# Tuning an antibody Fv against a YrhB domain

The target is a YrhB domain-containing protein from Streptomyces: MISKNEALVAARSFVTASLGDQQYTIVMLPEESYERRLCWVVRFDTQESIDSGDPWKGPLTRVVVVPKDGSDVHYPPSPLPLDRYLDMVERGEWPPARNR

The starting antibody Fv is: VH: QVQLLESGGKLVKPGGSLRLSCAASGFTGDNPIMIWIRQAPGKGLEWISYISPGGDNIIYADSLMGRFTISRDNAKNSLYLQMNSLRTEDTAVYYCARQEVKRQSDGNLRKEPLHWGQGTLVTVSS VL: DIVMTQSPLSLPVTPGEPASISCRSSQSLLSSNGNTYLEWYLQKPGQSPQLLIYLLFIRESGVPDRFSGSGSGTDFTLKISRVEAEDAGVYYCMQYVDATFTFGGGTKVEIK

In silico complex, binder last:
């Protein structure tokens, strides 16, 4: 069982690694982050985007999924709406069967 | 509803200068991305320039060769295009447009479609 | 700058028949948030451009369902399943993936 604070730490590490050499100051948003049955949904921003009001001063991806079972931290798959993805995971329907 | 109204288009002689304005009405207090687009008579749409919400990032289309200057006054909700050394090929309808970027329910940012003004005609002729 | 290339330049179509317009970008329009930032516009004679499709395949409100967008990261298609007289005009694709906004050269659809 992963606590909210543990999820925030794992998400920060993941985002930092994912951005690589990009020079953004990552700001975690714990008040906008929330728990689902199987994961934490962690939201973040960049200080540069917050300070300037310019959304281009950061990635357009601003959310991370932290599974409670210790499986890999990841960005939610696109173009699927987040809630739909999370619902499918919770119902055991992810990944969807291929339409043959 | 935000409405964009361009103004300042008129007949000018080659080599002349002209300043276009774009005023937003119904503004909600945000400072969106703003752009200029033009269309010469019988021709396609051509993007001219981009200005960031704070005015600190400005990009021009390569074809303008430094003759045009975009600026904005956020206190007046206004966008400007200063056009210098005008040529007959600059004859066009000039549109301003705005783009919002909205946070989605999933926390990601999404660029919304452009919202266009109605255009103002610039004619460059002897 | 991302170059957008449209084909054909002119497309005469019989009413009731399908139409297909192609657009190609010089680089991927897929963004880090998983969206593909490609729009289609129709400009009817004497009018400003009107939005038909955004984010590759989403129809704008009020656009008939005979219009559909599809494609990959660099190759895109606008289809009209059954062309009607009011569909005449010039169609443009536009990319908005970066801070630049570039248009295709346009496709003139004529009803014959």
């Amino acid at each position: 069982m992963i606590s909210k604070n543990e999820a925030l730490v794992a998400a920060r590490s993941f985002v930092t690694a994912s951005l690589g050499d990009q020079q953004y100051t990552i700001v975690m948003l714990p008040e906008e982050s929330y728990e689902r049955r199987l994961c934490w949904v962690v939201r973040f921003d960049t200080q540069e985007s917050i300070d300037s009001g310019d959304p281009w001063k950061g990635p357009l991806t601003r959310v991370v999924v932290v599974p409670k079972d210790g499986s890999d931290v990841h960005y939610p798959p696109s173009p699927l709406p987040l809630d739909r993805y999370l619902d499918m995971v919770e119902r055991g329907e992810w990944p969807p069967a291929r339409n043959r | 509803q935000v409405q964009l109204l361009e103004s300042g288009g008129k007949l000018v002689k080659p080599g002349g200068s002209l300043r276009l304005s774009c005023a937003a009405s119904g503004f909600t207090g945000d400072n969106p991305i703003m752009i200029w687009i033009r269309q010469a008579p019988g021709k396609g749409l051509e993007w001219i320039s981009y200005i960031s919400p704070g005015g600190d990032n400005i990009i021009y289309a390569d074809s303008l060769m430094g003759r045009f200057t975009i600026s904005r006054d956020n206190a007046k909700n206004s966008l400007y295009l200063q056009m210098n050394s005008l040529r007959t090929e600059d004859t066009a309808v000039y549109y301003c447009a705005r783009q919002e970027v909205k946070r989605q329910s999933d926390g990601n940012l999404r660029k919304e479609p452009l919202h266009w003004g109605q255009g103002t005609l610039v004619t460059v002729s002897s | 700058d991302i170059v957008m290339t449209q084909s054909p330049l002119s497309l005469p179509v019989t009413p009731g028949e399908p139409a297909s317009i192609s657009c190609r970008s010089s680089q991927s329009l897929l963004s880090s948030n998983g969206n593909t930032y490609l729009e289609w516009y129709l400009q009817k004679p004497g009018q400003s451009p009107q939005l038909l499709i955004y984010l590759l395949f989403i129809r704008e409100s009020g656009v008939p369902d005979r219009f559909s967008g599809s494609g990959s990261g660099t190759d895109f298609t606008l289809k009209i399943s059954r062309v009607e007289a009011e569909d005449a005009g010039v169609y443009y694709c536009m990319q908005y993936v970066d801070a630049t906004f570039t248009f295709g050269g346009g496709t003139k659809v004529e009803i014959k």

The site consists mostly of target loops. Target P55, W56 and L60 offer nonpolar surface, L60 through V63 offer backbone groups for hydrogen bonds, and R43, K57 and R62 carry positive charge.

Binder residues are marked VH or VL and numbered sequentially along each chain. All structures and binding outcomes here are computed, and none comes from an experiment. Each step modifies the running best, which at first is the starting design.

## 1. VH D106->I + VL N33->E

What is this pair likely to do to binding?

Prediction: Likely diminish it. VH D106 in CDR-H3 rests against target L82, while VL N33 in CDR-L1 contacts target L60 and hydrogen-bonds through its backbone to T61. The variant has no reliable placement, and neither replacement can be blamed alone.

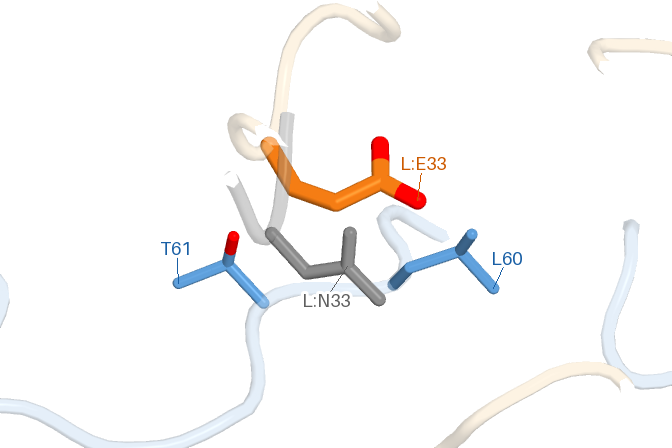
VL N33->E is overlaid on the earlier pose near target L60 and T61, with the old side chain gray, the new one orange and target residues blue. Dashes in these pictures mark polar contacts in a single prediction; the text follows the consensus of the predictions, so the two can differ.

## 2. VL G34->V

Is this variant predicted to bind the target more strongly?

Prediction: No, it appears comparable. The CDR-L1 glycine only grazes target S78 and P79. Valine meets target H74 in a different binding pose, with no evident advantage, so the starting design stays.

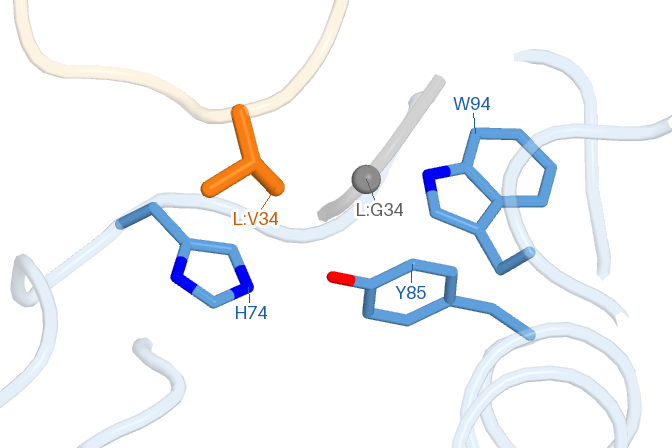
VL G34->V is shown with target H74, Y85 and W94, the old binder overlaid on the new pose.

## 3. VL S32->G + VL V97->P

Would you expect these replacements to help the binder engage the target?

Prediction: No, they should hinder engagement. The backbone of VL S32 hydrogen-bonds to target T61, and VL V97 in CDR-L3 brushes target W56. Glycine loosens a backbone and proline restricts it, so either might disturb its loop, but the variant's pose is too uncertain to tell.

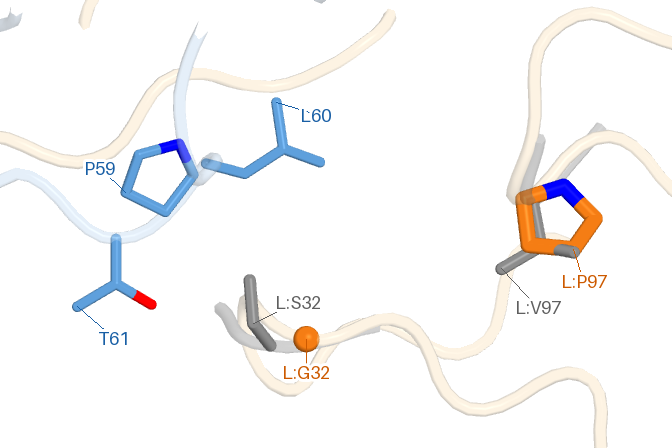
VL S32->G + VL V97->P is overlaid on the earlier pose beside target P59, L60 and T61.

## 4. VH D56->G + VH R103->L

True or false: this variant is predicted to bind less tightly than the running best?

Prediction: True, it binds less tightly in the model. VH D56 in CDR-H2 forms a salt bridge with target K57. VH R103 in CDR-H3 forms another with target D45, though it sits near the like-charged target R62. Removing both charge pairs may outweigh any relief from repulsion, and no dependable pose emerges.

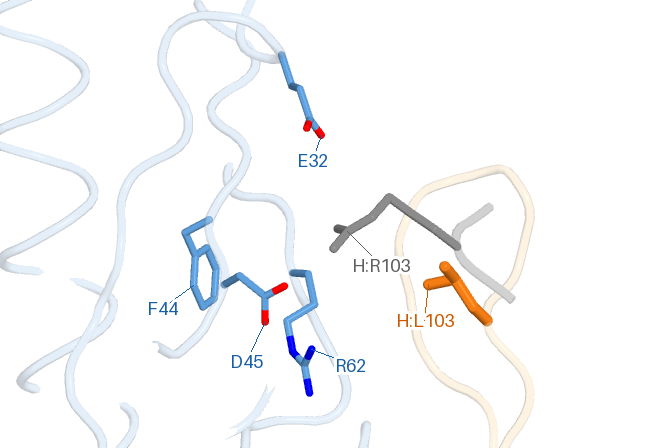
VH R103->L is shown with target E32, F44, D45 and R62.

## 5. VH Q99->Y + VL S32->T

How does this variant stack up against the running best on binding?

Prediction: Behind it. VH Q99 in CDR-H3 scarcely reaches target W56, and VL S32 makes its backbone hydrogen bond to target T61. Tyrosine's ring or threonine's extra methyl could crowd its surroundings, although the modelled complex is too uncertain to show this.

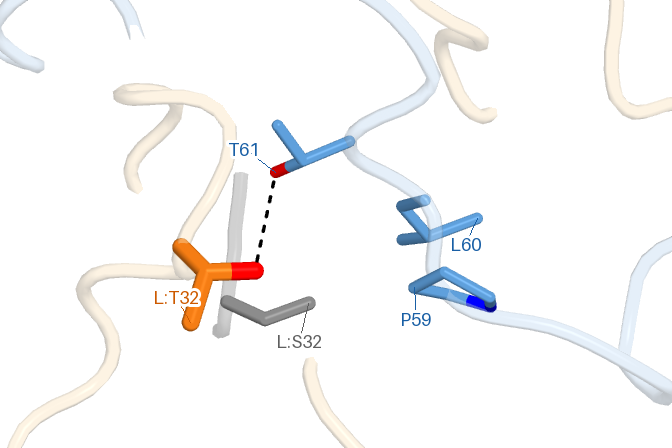
VL S32->T appears beside target P59, L60 and T61.

## 6. VH I33->V

What is this replacement likely to do to binding?

Prediction: Likely diminish it. VH I33 in CDR-H1 lies against target W56. Valine is just one carbon smaller, yet the variant cannot be placed with confidence. This suggests that isoleucine's reach toward the tryptophan matters.

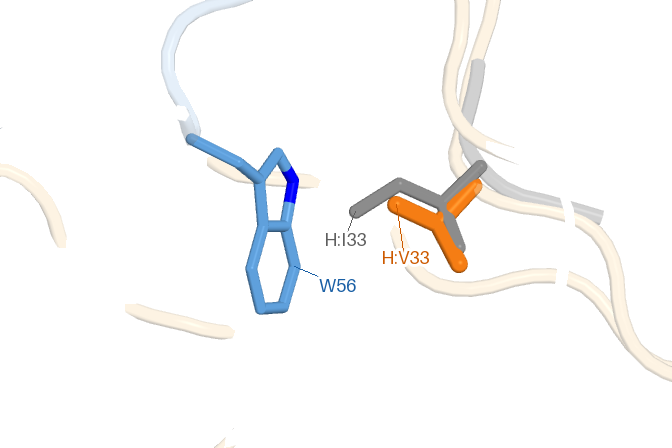
VH I33->V is shown next to target W56.

## 7. VH S105->A + VH L109->R

Is this variant predicted to bind the target more strongly?

Prediction: No, it appears to bind more weakly. In CDR-H3, the VH S105 backbone hydrogen-bonds to target R43. VH L109 nestles against target L60 and R62, and pairs its backbone with that of L60. An arginine there might repel target R62, but the pose is unreliable and the two replacements are not separated.

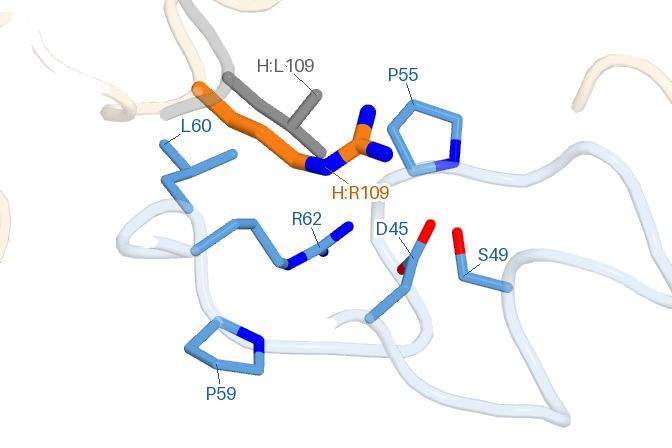
VH L109->R is overlaid on the earlier pose among target D45, S49, P55, P59, L60 and R62.

## 8. VL N33->V

Would you expect this replacement to help the binder engage the target?

Prediction: No, it should hinder engagement. VL N33 touches target L60 and uses its backbone to bond with target T61. Valine might seem a natural partner for leucine, but it yields no convincing pose. As glutamate also appears in a losing variant, asparagine's particular shape and polarity may suit this loop.

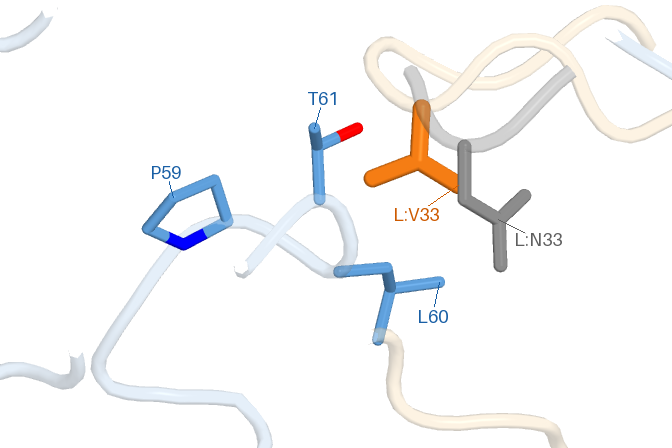
VL N33->V is overlaid on the earlier pose near target P59, L60 and T61.

## 9. VH D106->W + VH K111->R

True or false: this variant is expected to bind less tightly than the running best?

Prediction: True, it should bind less tightly. VH D106 contacts target L82, and VH K111, also in CDR-H3, lies against target W56. Both replacements add bulk that may not fit, though the lack of a trustworthy pose leaves the cause open. The starting design remains the running best.

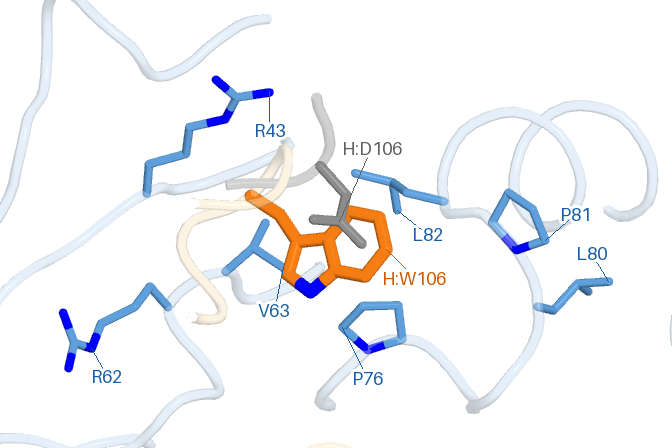
VH D106->W is overlaid on the earlier pose with target R43, R62, V63, P76, L80, P81 and L82.

## 10. VH V101->L

How does this variant stack up against the running best on binding?

Prediction: Far ahead of it. Valine at this CDR-H3 position contacts target P55, whereas leucine reaches P55, W56 and L60 together. VH Q99 also settles against target W56. The longer nonpolar side chain probably fills space that valine leaves open on this hydrophobic patch. VH L101 is carried forward in the new running best.

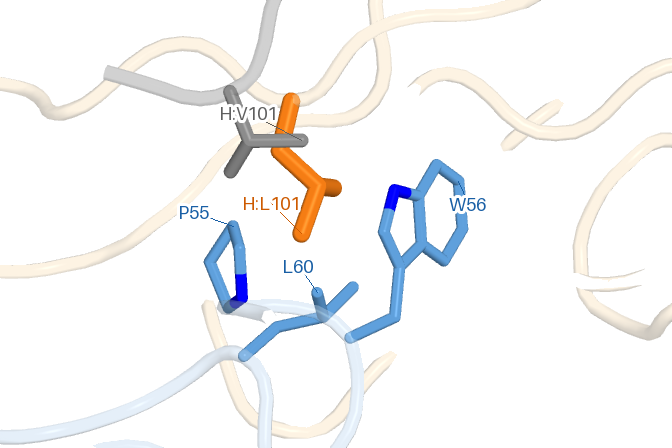
VH V101->L is shown with target P55, W56 and L60.

## 11. VH Q99->K

What is this replacement likely to do to binding?

Prediction: Likely diminish it. Glutamine now sits against target W56, while lysine hardly meets it. Elsewhere, VL N33 trades its contact with target L60 for a hydrogen bond to T61, and VL I58 gains contact with target P79. Those gains apparently do not make up for the lost packing.

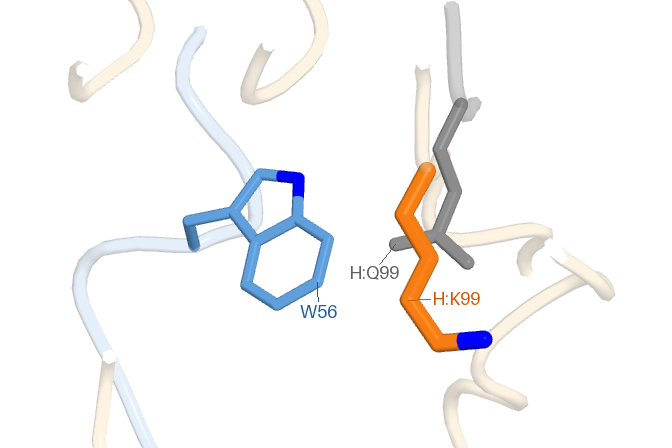
VH Q99->K appears beside target W56.

## 12. VH N108->Q

Is this variant predicted to bind the target more strongly?

Prediction: No, it appears to bind more weakly. VH N108 in CDR-H3 hydrogen-bonds to target T61 and the backbone of R62. Glutamine still leans on target T61 but makes neither bond, and VL N33 loses its packing against target L60 and T61. The extra methylene probably moves the amide out of register with its partners.

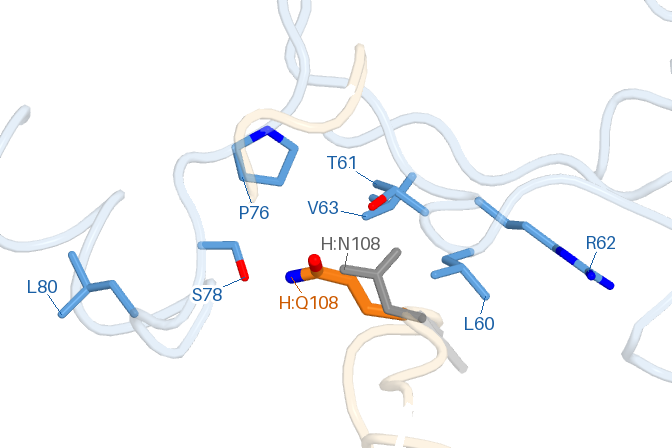
VH N108->Q is shown among target L60, T61, R62, V63, P76, S78 and L80.

## 13. VH N31->G + VH K111->R

Would you expect this pair to help the binder engage the target?

Prediction: No, it should greatly hinder engagement. VH position 31 in CDR-H1 skims target W56 before and after, and arginine keeps lysine's contacts with target W56 and L60. VH R103 gains a salt bridge with target D45, but VH L109 loses target P55, and VH D56 comes near the like-charged target D54. The last two changes may contribute, without clearly accounting for so large a drop.

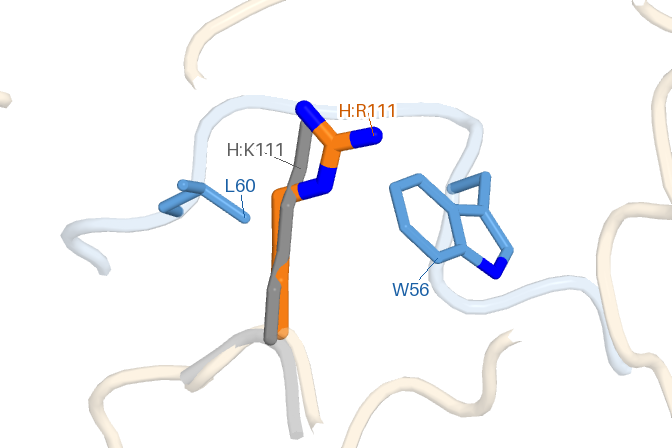
VH K111->R is shown with target W56 and L60.

## 14. VH L101->D

True or false: this variant is predicted to bind less tightly than the running best?

Prediction: True, and by a wide margin. Leucine spans target P55, W56 and L60, while aspartate leaves the complex without a credible pose. Burying a carboxylate among nonpolar groups probably strips away its water and offers little in return.

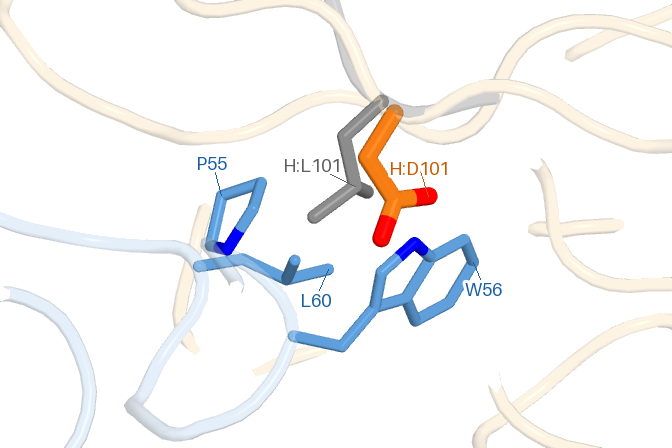
VH L101->D is overlaid on the earlier pose beside target P55, W56 and L60.

## 15. VH K111->M

How does this variant stack up against the running best on binding?

Prediction: Behind it. Methionine lacks lysine's charge but keeps its contacts with target W56 and L60. VL N33 loses target L60 and gains a hydrogen bond to T61. These contacts do not clearly explain the decline.

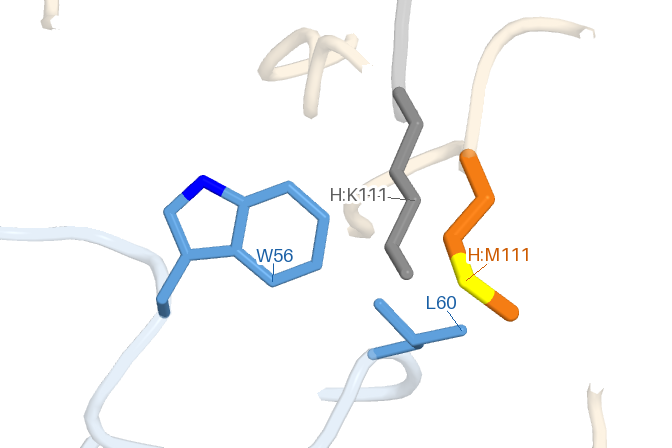
VH K111->M appears next to target W56 and L60.

## 16. VH L101->A

What is this replacement likely to do to binding?

Prediction: Likely diminish it sharply. Leucine's fit against target P55, W56 and L60 gives way to an uncertain placement. Alanine is nonpolar but presumably too short to cover the patch, so size seems to matter along with chemistry.

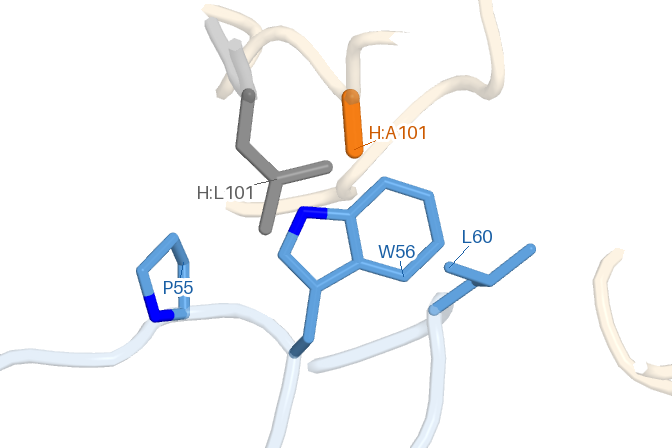
VH L101->A is shown with target P55, W56 and L60.

## 17. VH L101->T + VH D106->G

Is this variant predicted to bind the target more strongly?

Prediction: No, it appears to bind far more weakly. Threonine is shorter and more polar than the leucine covering target P55, W56 and L60. VH D106 contacts target L82 and bonds through its backbone to target R43, and glycine may loosen that stretch. No firm pose results. Losing leucine could suffice, as earlier steps suggest, but both replacements may contribute.

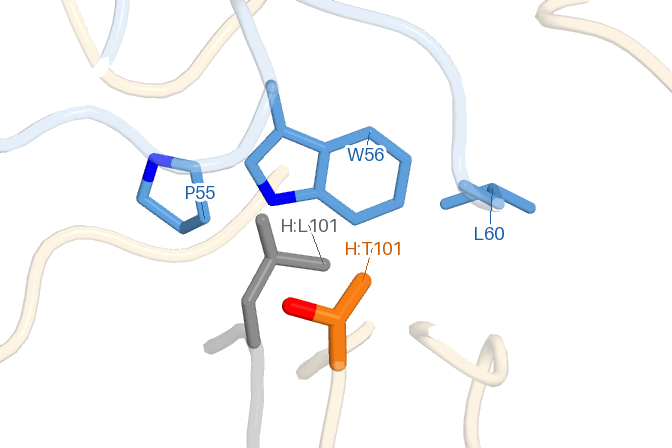
VH L101->T appears beside target P55, W56 and L60.

## 18. VH N31->Y + VH L109->Y

Would you expect this pair to help the binder engage the target?

Prediction: Yes, it should help greatly. Where asparagine only grazes target W56, VH Y31 lies along target G53, D54 and P55 and makes a backbone hydrogen bond to W56. VH Y109 preserves leucine's contacts with target P55, L60 and R62, including the backbone pairing with L60.

Elsewhere, VH N108 gains packing against target V63 and VH R103 is no longer close to the like-charged target R62, though VL N33 loses target L60. The broader contact made by VH Y31 is a plausible source of the gain, but neither tyrosine is tested alone. Both are carried forward.

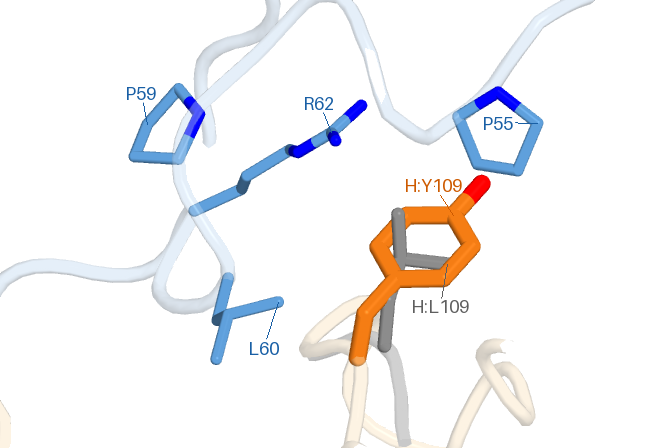
VH L109->Y is shown with target P55, P59, L60 and R62.

## The resulting design

The best design overall carries VH N31->Y + VH V101->L + VH L109->Y and is predicted to bind far better than the start, with a confidently modelled interface.

Its sequence is: VH: QVQLLESGGKLVKPGGSLRLSCAASGFTGDYPIMIWIRQAPGKGLEWISYISPGGDNIIYADSLMGRFTISRDNAKNSLYLQMNSLRTEDTAVYYCARQELKRQSDGNYRKEPLHWGQGTLVTVSS VL: DIVMTQSPLSLPVTPGEPASISCRSSQSLLSSNGNTYLEWYLQKPGQSPQLLIYLLFIRESGVPDRFSGSGSGTDFTLKISRVEAEDAGVYYCMQYVDATFTFGGGTKVEIK

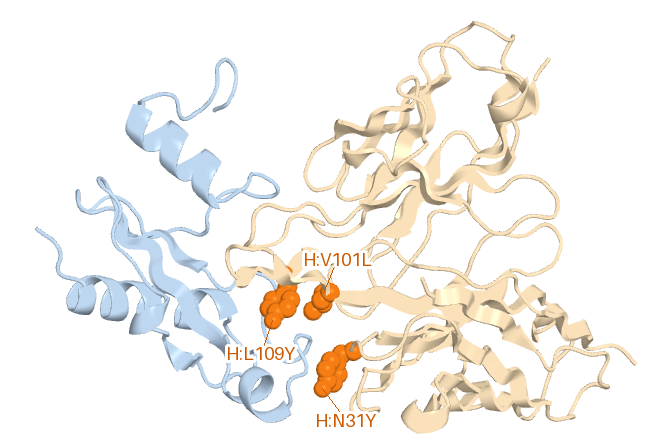
The whole final complex shows the target in pale blue and the binder in pale orange, with side chains that differ from the start as orange spheres.

## What this target wants from a binder

The predictions favor close coverage of target P55, W56 and L60. The clearest case is VH position 101, where leucine far outperforms valine, alanine and aspartate. Around it, isoleucine at VH 33 and glutamine at VH 99 contact target W56, while lysine at VH 111 and the untested VL Y37 contact target L60. Tyrosines at VH 31 and VH 109 are favored as a pair.

Polar contacts appear to need precise geometry. The predictions favor asparagine at VH 108, which bonds to the backbone of target R62 and V63 in the final design, and at VL 33, which bonds to target T61. The salt bridge from VH D56 to target K57 persists, as do the contacts of VH D106 with target R43 and L82, though no step isolates either aspartate.

The predictions argue against shrinking the nonpolar side chains that face target W56, placing an acidic group on the hydrophobic patch, or lengthening the amide at VH 108. Even conservative replacements call for care, since a single carbon can shift predicted binding in either direction.